The target is a response regulator receiver protein from Solibacteraceae: MPKILLAEDNPADVYLIRTALDEHGVKVPLQVAADGREVLQILYQQALLPEPQLKLIILDLNLPRHDGIEILQRLNETKALADIPVVVLTSSDSPRDRIAATELGVSRILRKPSNLEQFLSLGAIFKEILGEAKAESGTN

The starting binder is a nanobody, numbered sequentially along its chain: EVQLVESGGGLVQAGGSLGLSCSASGLTYGFLASGWYRQAPGKQREFVARIRRNGDTEYADTVKGRFTISRDNAKNTVYLQMNSLKPEDTAVYYCSSKLNADTEYWGQGTLVTVSS

Folding the sequences together gives this model.
Amino acid sequence: MPKILLAEDNPADVYLIRTALDEHGVKVPLQVAADGREVLQILYQQALLPEPQLKLIILDLNLPRHDGIEILQRLNETKALADIPVVVLTSSDSPRDRIAATELGVSRILRKPSNLEQFLSLGAIFKEILGEAKAESGTN
Amino acid sequence: EVQLVESGGGLVQAGGSLGLSCSASGLTYGFLASGWYRQAPGKQREFVARIRRNGDTEYADTVKGRFTISRDNAKNTVYLQMNSLKPEDTAVYYCSSKLNADTEYWGQGTLVTVSS
């Protein structure tokens, strides 16, 4: 069962995020959802478990089907999932989106970097929020 | 490095009110939960109030109706409004914030003294 949900429809960004996680020693199972309907279905399945297995959600606010703010609202309304940290990763500088996500209690709001080195450095942020015990579960 | 700094402690008369704040620095935040604990002289630390990421709040029975926890996510600050204070509320108040399942940060505490 996945420990990280990545809500991202851009395959290049998915690759970069996987690489950033790998470079920082985060080896836990990652599931990708390319649109908001897939995200909500995965969250619904997690909420049915006796104990949710997701430990981190990385969310692009600009997803097809359901926007990211709607997903955050649904997440907060689901008590079983309320303690899962969320990192927003977005191309937008919109103050409105930043304010809304902040009020909904996300751990970080990050703008997608334009160069590879900066993008890969995001892995450290993901690792910090995930916690060392979870980040090390897949290593020798 | 995450640091939590409490402020607002002091001396107050019984029946009075006092507001505490806890600011987080060094940071990445949205915490999963933030809260307040207190420790009176010679006693074990006890839970006072908690606010979770989704906004749900919890209170110890001894403070329900008198204390209110709140937060300002934009400022990374958590508040404890204490009303109808009693001498038994005298304690060092500590804030805590849980970053993830394994990591919890604590402030150094602020003293609240309630005189009769």

The site spans target helices around Asn76, Thr102 and Ile129, a loop from Lys79 to Pro85, and the stretch from Gly105 to Arg108. The nanobody meets it with all three binding loops, CDR1 to CDR3, and framework residue Asn73. Every structure and binding verdict here comes from computation, not experiment.

The first design changes the binder's Thr28 to Asp, Asp56 to Trp and Asn100 to Trp. Thr28 grazes target Ser107 and Arg108, and Asp56 grazes Lys79. Asn100 hydrogen-bonds to the target backbone at Glu128 and Ile129 and rests against Ile129 and Leu130. Predicted affinity is far lower, with no reliable binding pose. Tryptophan may be too bulky to replace that small amide, though any of the mutations could be responsible.

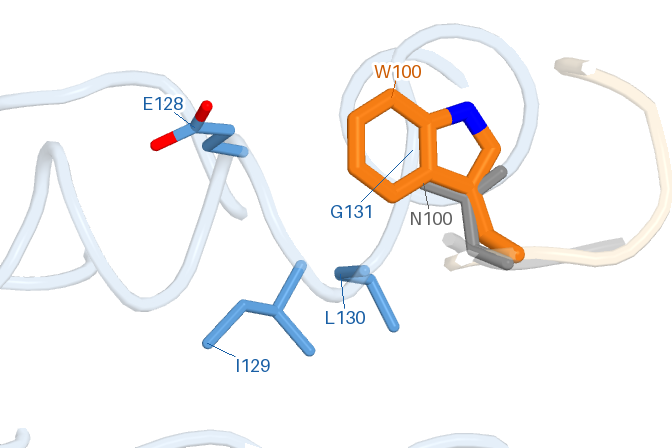
Asn100 to Trp, overlaid on the starting pose near target Glu128 to Gly131, with the old side chain gray, the new one orange and the target blue. These views use one predicted model apiece and draw its polar contacts as dashes; the text follows the consensus of the predictions, so the two can differ.

Again from the start, the next design changes Leu27 to Tyr, Leu32 to Ile and Asp102 to Arg. Leu27 has no lasting contact, Leu32 lies against target Asp83 and Pro85, and Asp102 skims Ala133 and Lys134. Predicted affinity is higher, making this the current lead. Tyr27 stays clear of the target and Ile32 keeps the same partners. Arg102 hydrogen-bonds to the target's Gly131 backbone, and binder Asn73 gains a bond to the Glu103 backbone. These bonds may help, but no mutation can be credited alone.

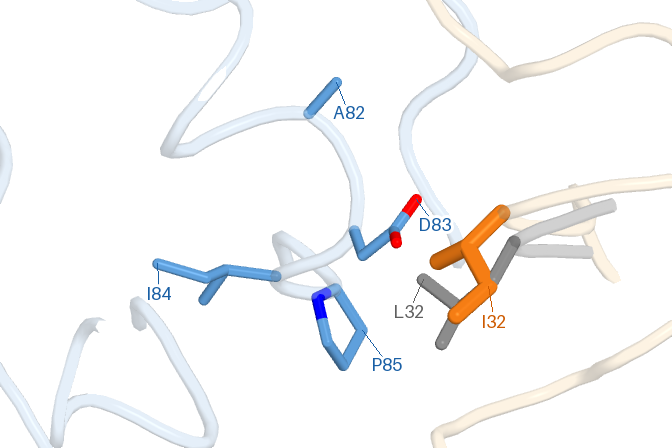
Leu32 to Ile beside target Asp83 and Pro85.

Next come Gly30 to Ile and Arg102 to Asn. Gly30 pairs backbone to backbone with target Ser107, while Arg102 holds its bond to Gly131. The design becomes the current lead, with higher predicted affinity. Ile30 keeps the pairing and adds packing against target Thr102, Gly105 and Ser107, and binder Tyr29 gains contact with Ile129. Asn102 gives up the Gly131 bond, so the likelier benefit is a hydrophobic side chain covering surface that glycine left bare.

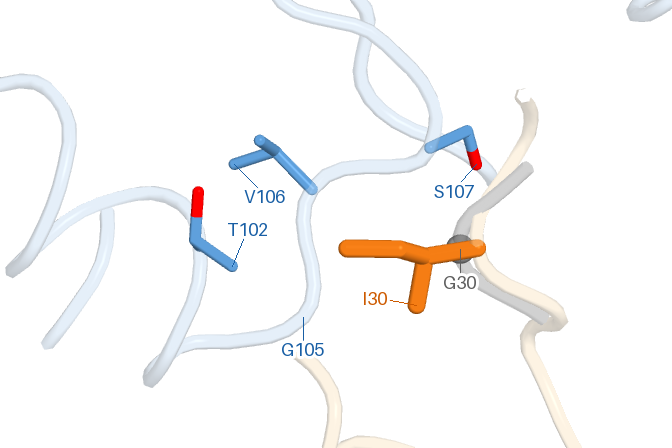
Gly30 to Ile beside target Thr102, Gly105 and Ser107.

Thr28 to Arg is then paired with Arg53 to Trp. Thr28 now has no regular partner. Arg53, in CDR2, hydrogen-bonds to target Asn76 and the backbone of Leu81, Ala82 and Ile84, and leans on Ala82 and Gly105. Predicted affinity is much lower, and the model cannot place the binder with confidence. A rigid indole probably cannot reproduce arginine's fan of hydrogen bonds, and Arg28 may also be repelled by target Arg108.

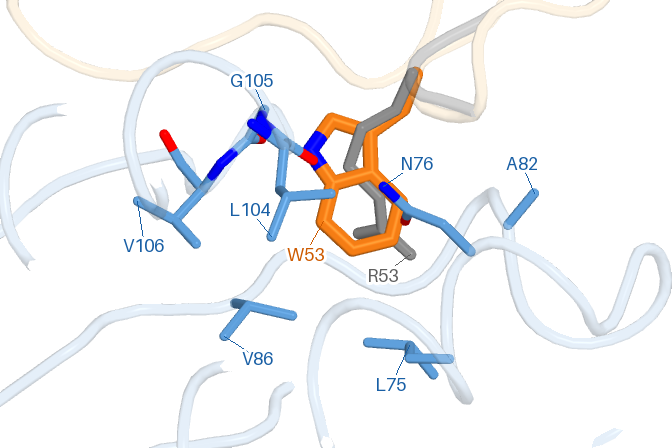
Arg53 to Trp, overlaid on the lead's pose near target Asn76, Ala82 and Gly105.

The following design changes Thr28 to Asp and Ser34 to Asn, both at positions without stable target contact. Predicted affinity is about the same, and neither is kept. Asp28 forms a salt bridge with target Arg108, Asn34 finds no partner, and Ile30 loses its packing against Ser107. The charge pair may gain little because it must compete with water.

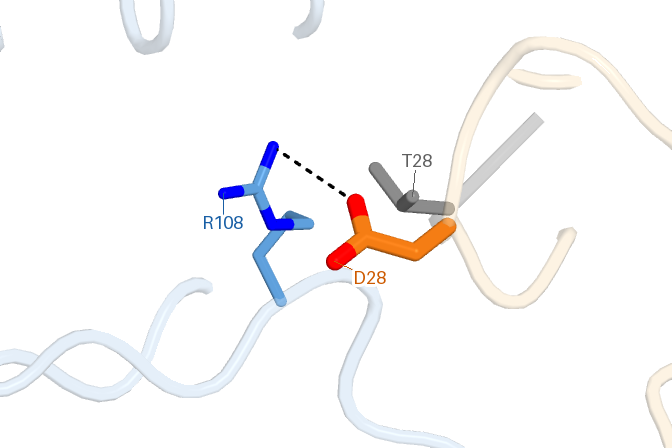
Thr28 to Asp beside target Arg108.

Another combines Tyr29 to Trp, Asn100 to Arg and Asn102 to Ser. Tyr29 nestles against target Arg108, Ile125, Glu128 and Ile129 and hydrogen-bonds to Glu128. Asn100 bonds to the Ile129 backbone, and Asn102 only brushes Glu132 to Lys134. The result is far lower predicted affinity and no dependable pose. Larger residues at 29 and 100 may crowd this helix, although their effects cannot be separated.

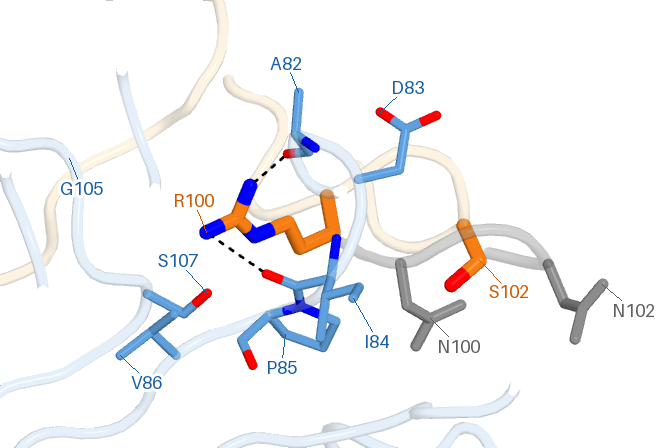
Asn100 to Arg and Asn102 to Ser, with target Ala82 to Val86, Gly105 and Ser107.

Thr28 to Asp returns, this time with Ala33 to Ser. Neither original residue holds a target contact. Predicted affinity is essentially unchanged, so the current lead stands. Asp28 rests against target Arg108 without a salt bridge, and Ser33 stays out of the interface. Touching Arg108 seems to add little.

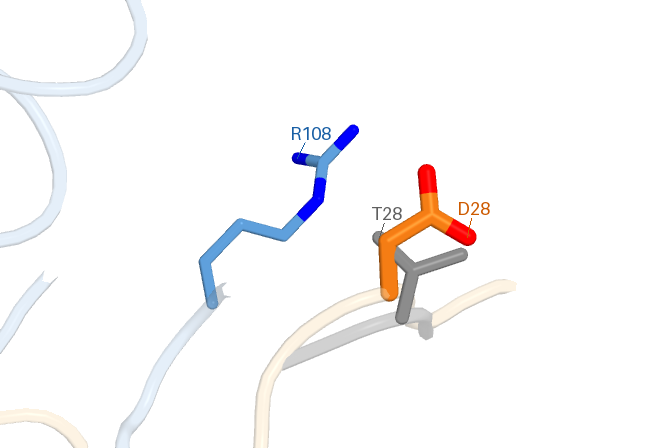
Thr28 to Asp next to target Arg108.

Now Thr28 to Asp joins Ile30 to Leu and Ala101 to Pro. Of the old residues, only Ile30 engages the target, at Thr102, Gly105 and Ser107. Predicted affinity comes out higher, and all three mutations pass into the current lead. Leu30 keeps the Ser107 backbone pairing while its packing shifts from Ser107 to Val106. Asp28 meets Arg108, Pro101 just reaches Asp83, and Arg53 loses its bond to Ala82. Since Asp28 made little difference in the two similar-ranking designs, leucine's fit or a CDR3 stiffened by proline is the likelier explanation.

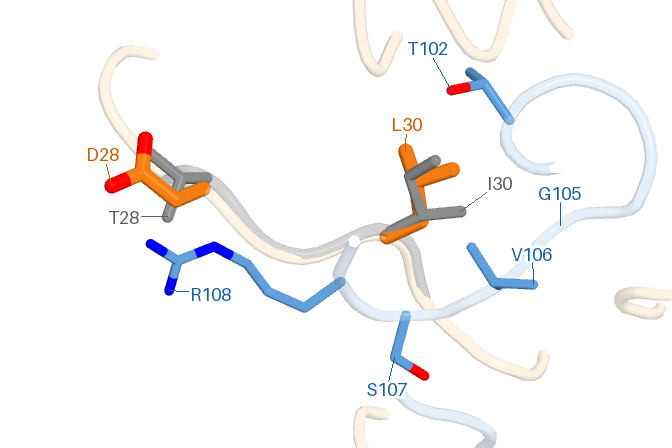
Ile30 to Leu and Thr28 to Asp, with target Thr102 and Gly105 to Arg108.

The next mutations are Asp28 to Lys and Tyr29 to Met. Both old residues touch target Arg108, and Tyr29 also covers Ile125, Glu128 and Ile129 and bonds to Glu128. Predicted affinity holds roughly level, and the lead is retained. Lys28 still lies against Arg108, suggesting that charge matters little here. Met29 preserves the packing, while binder Tyr27 takes over hydrogen bonding to Glu128. A flexible hydrophobic chain can apparently stand in for the ring.

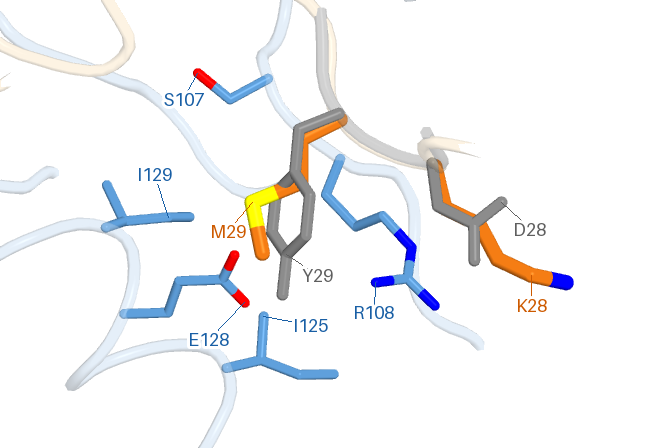
Tyr29 to Met and Asp28 to Lys, with target Arg108, Ile125, Glu128 and Ile129.

In CDR2, a design changes Arg52 to Asn, Arg53 to Thr and Asp56 to Tyr. Arg52 forms a salt bridge with target Asp83, Arg53 bonds to Asn76 and the Leu81 and Ile84 backbone, and Asp56 skims Lys79. Predicted affinity is far lower, with no convincing pose. Short neutral side chains probably lack the reach and charge that the arginines offer this loop.

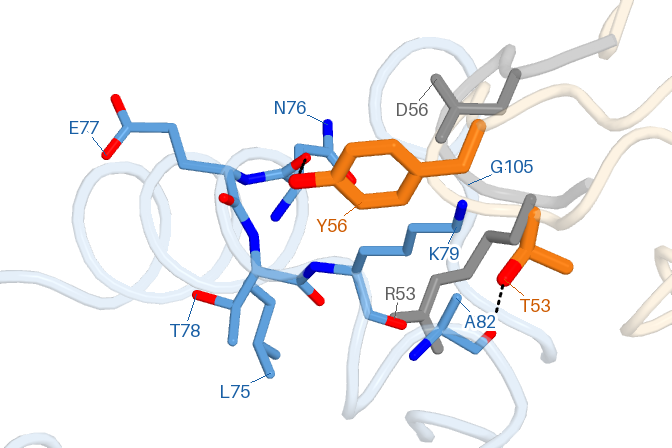
Arg53 to Thr and Asp56 to Tyr, with target Leu75 to Lys79, Ala82 and Gly105.

Then come Arg53 to Ile, Asn54 to Tyr and Leu99 to Met. Alongside Arg53's network, Asn54 bonds to the target's Asn76 backbone and touches Ala82, while Leu99 sits against Glu128 and Ile129. Much lower predicted affinity follows, and the placement is uncertain. Isoleucine's side chain cannot donate hydrogen bonds, a plausible cause, though the other mutations may contribute.

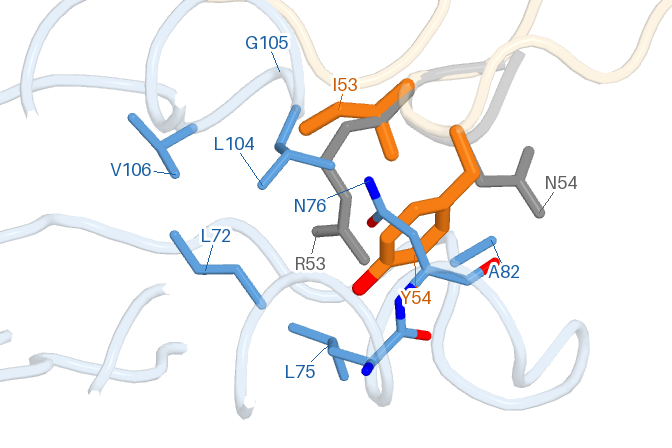
Arg53 to Ile and Asn54 to Tyr, overlaid on the lead's pose near target Leu75, Asn76 and Ala82.

Back in CDR1, the mutations are Asp28 to Thr, Tyr29 to Phe and Ile32 to Pro. Asp28 touches target Arg108, Tyr29 spans Arg108 and the Ile125 to Ile129 patch, and Ile32 meets Asp83 and Pro85. Predicted affinity ends up far lower. Thr28 only grazes the target. Phe29 loses Ile125 and Glu128, including the hydrogen bond, and binder Leu99 also loses Glu128. Pro32 keeps its partners and adds Ile84. Thinner coverage of the helix may be the cost, or proline may strain the loop.

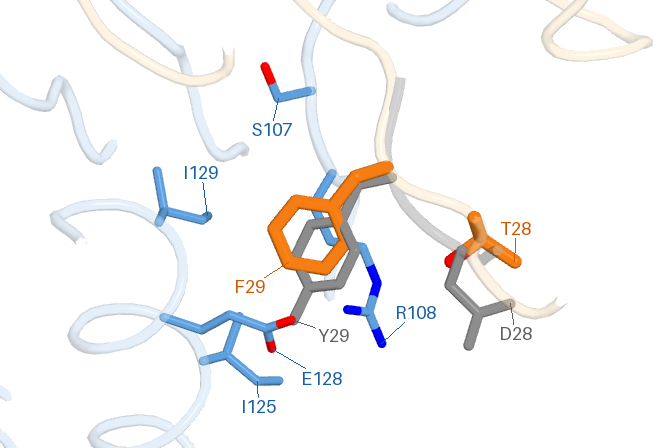
Tyr29 to Phe and Asp28 to Thr, with target Arg108, Ile125, Glu128 and Ile129.

Tyr29 to Arg is tried with Arg53 to Leu, changing the residues that contact the target's Ile125 to Ile129 patch and its Leu81 to Ile84 backbone, respectively. Predicted affinity is much lower, and no trustworthy pose emerges. The swap puts a positive charge near target Arg108 and a hydrocarbon among backbone carbonyls, and either could be unfavorable.

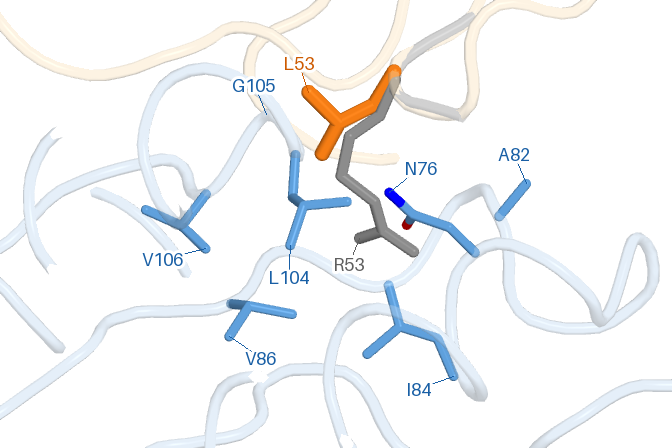
Arg53 to Leu, overlaid on the lead's pose near target Asn76, Ala82 and Ile84.

Another pair is Asp28 to Glu and Leu99 to Trp. Asp28 lies against target Arg108, and Leu99 against Glu128 and Ile129. This gives far lower predicted affinity. Glu28 forms a salt bridge with Arg108, and Arg53 and Asn100 gain bonds to the target backbone, but Trp99 loses Ile129. The ring may fit poorly where leucine sat, though the contacts hardly explain so large a drop.

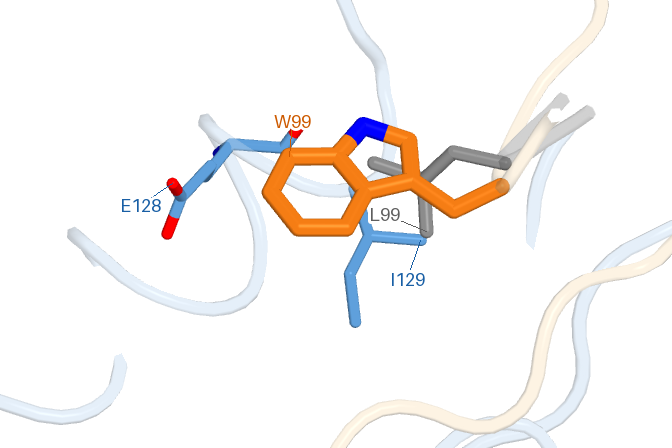
Leu99 to Trp beside target Glu128 and Ile129.

A further design changes Asp28 to Tyr, Ile32 to Trp and Arg53 to Leu. The old residues touch target Arg108, the Asp83 and Pro85 pair, and the pocket between Asn76 and Gly105, respectively. Predicted affinity is far lower, without a credible pose. Losing Arg53's hydrogen bonds is again a suspect, and Trp32 may crowd the same target loop.

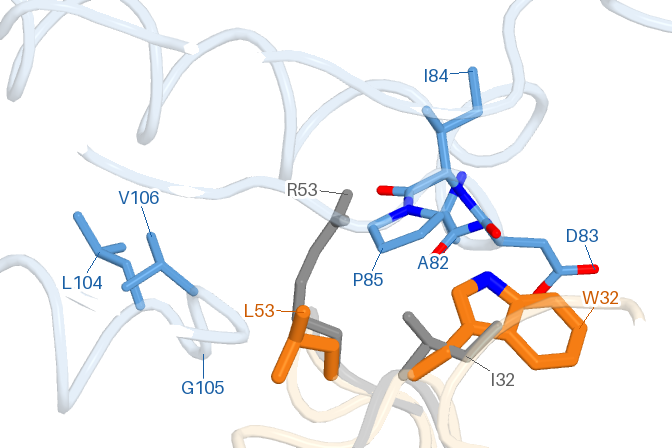
Arg53 to Leu and Ile32 to Trp, overlaid on the lead's pose near target Ala82 to Pro85.

Ile32 to Lys comes with Arg53 to Asn. Ile32 covers target Asp83 and Pro85, and Arg53 bonds to Asn76 and the neighboring loop. The binder finds no clear pose, and predicted affinity is much lower. Asparagine can donate hydrogen bonds but is probably too short, while lysine may be a poor partner for Pro85.

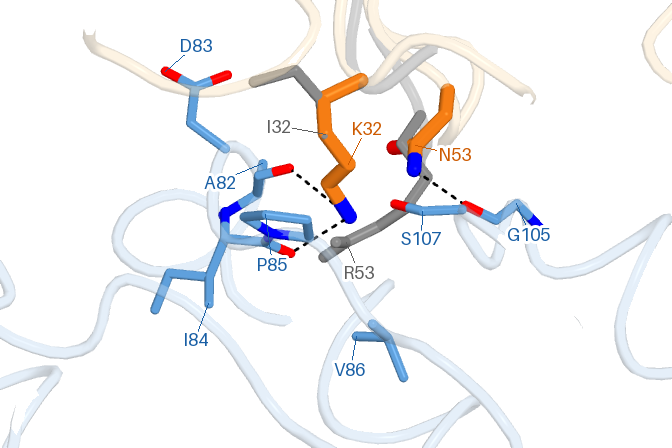
Arg53 to Asn and Ile32 to Lys, with target Ala82 to Val86 and Gly105.

The best design overall is the eighth, carrying Leu27 to Tyr, Thr28 to Asp, Gly30 to Leu, Leu32 to Ile, Ala101 to Pro and Asp102 to Asn. Its modelled interface is confident, and its predicted affinity is far higher than the starting binder's.

Its sequence is: EVQLVESGGGLVQAGGSLGLSCSASGYDYLFIASGWYRQAPGKQREFVARIRRNGDTEYADTVKGRFTISRDNAKNTVYLQMNSLKPEDTAVYYCSSKLNPNTEYWGQGTLVTVSS

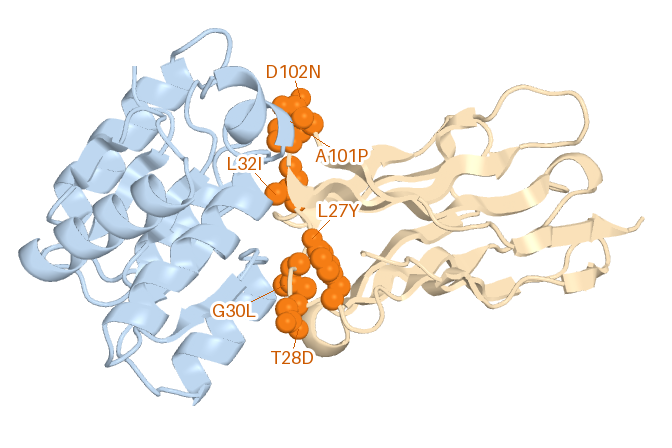
The final complex, with the target pale blue, the binder pale orange and mutated side chains as orange spheres.

Against this target, the predictions favor long, positive hydrogen-bond donors in CDR2: Arg52 for target Asp83, and Arg53 for Asn76 and the loop backbone. Every design replacing Arg53 fares far worse, though each carries other mutations too. Small amides at binder positions 54, 73 and 100 supply further bonds to the target backbone.

The predictions also favor moderate hydrophobic side chains: leucine at 30 over target Thr102, Gly105 and Val106, with its backbone paired to Ser107; isoleucine or leucine at 32 against Pro85; and leucine at 99 against Ile129. Position 29 appears to need broad coverage of the helix, which tyrosine or methionine provides. Position 28 tolerates either charge, and a salt bridge to Arg108 brings no evident gain. Avoid giving up Arg53, and be wary of proline at 32 or tryptophan at the interface, which appear only in designs with far lower predicted affinity.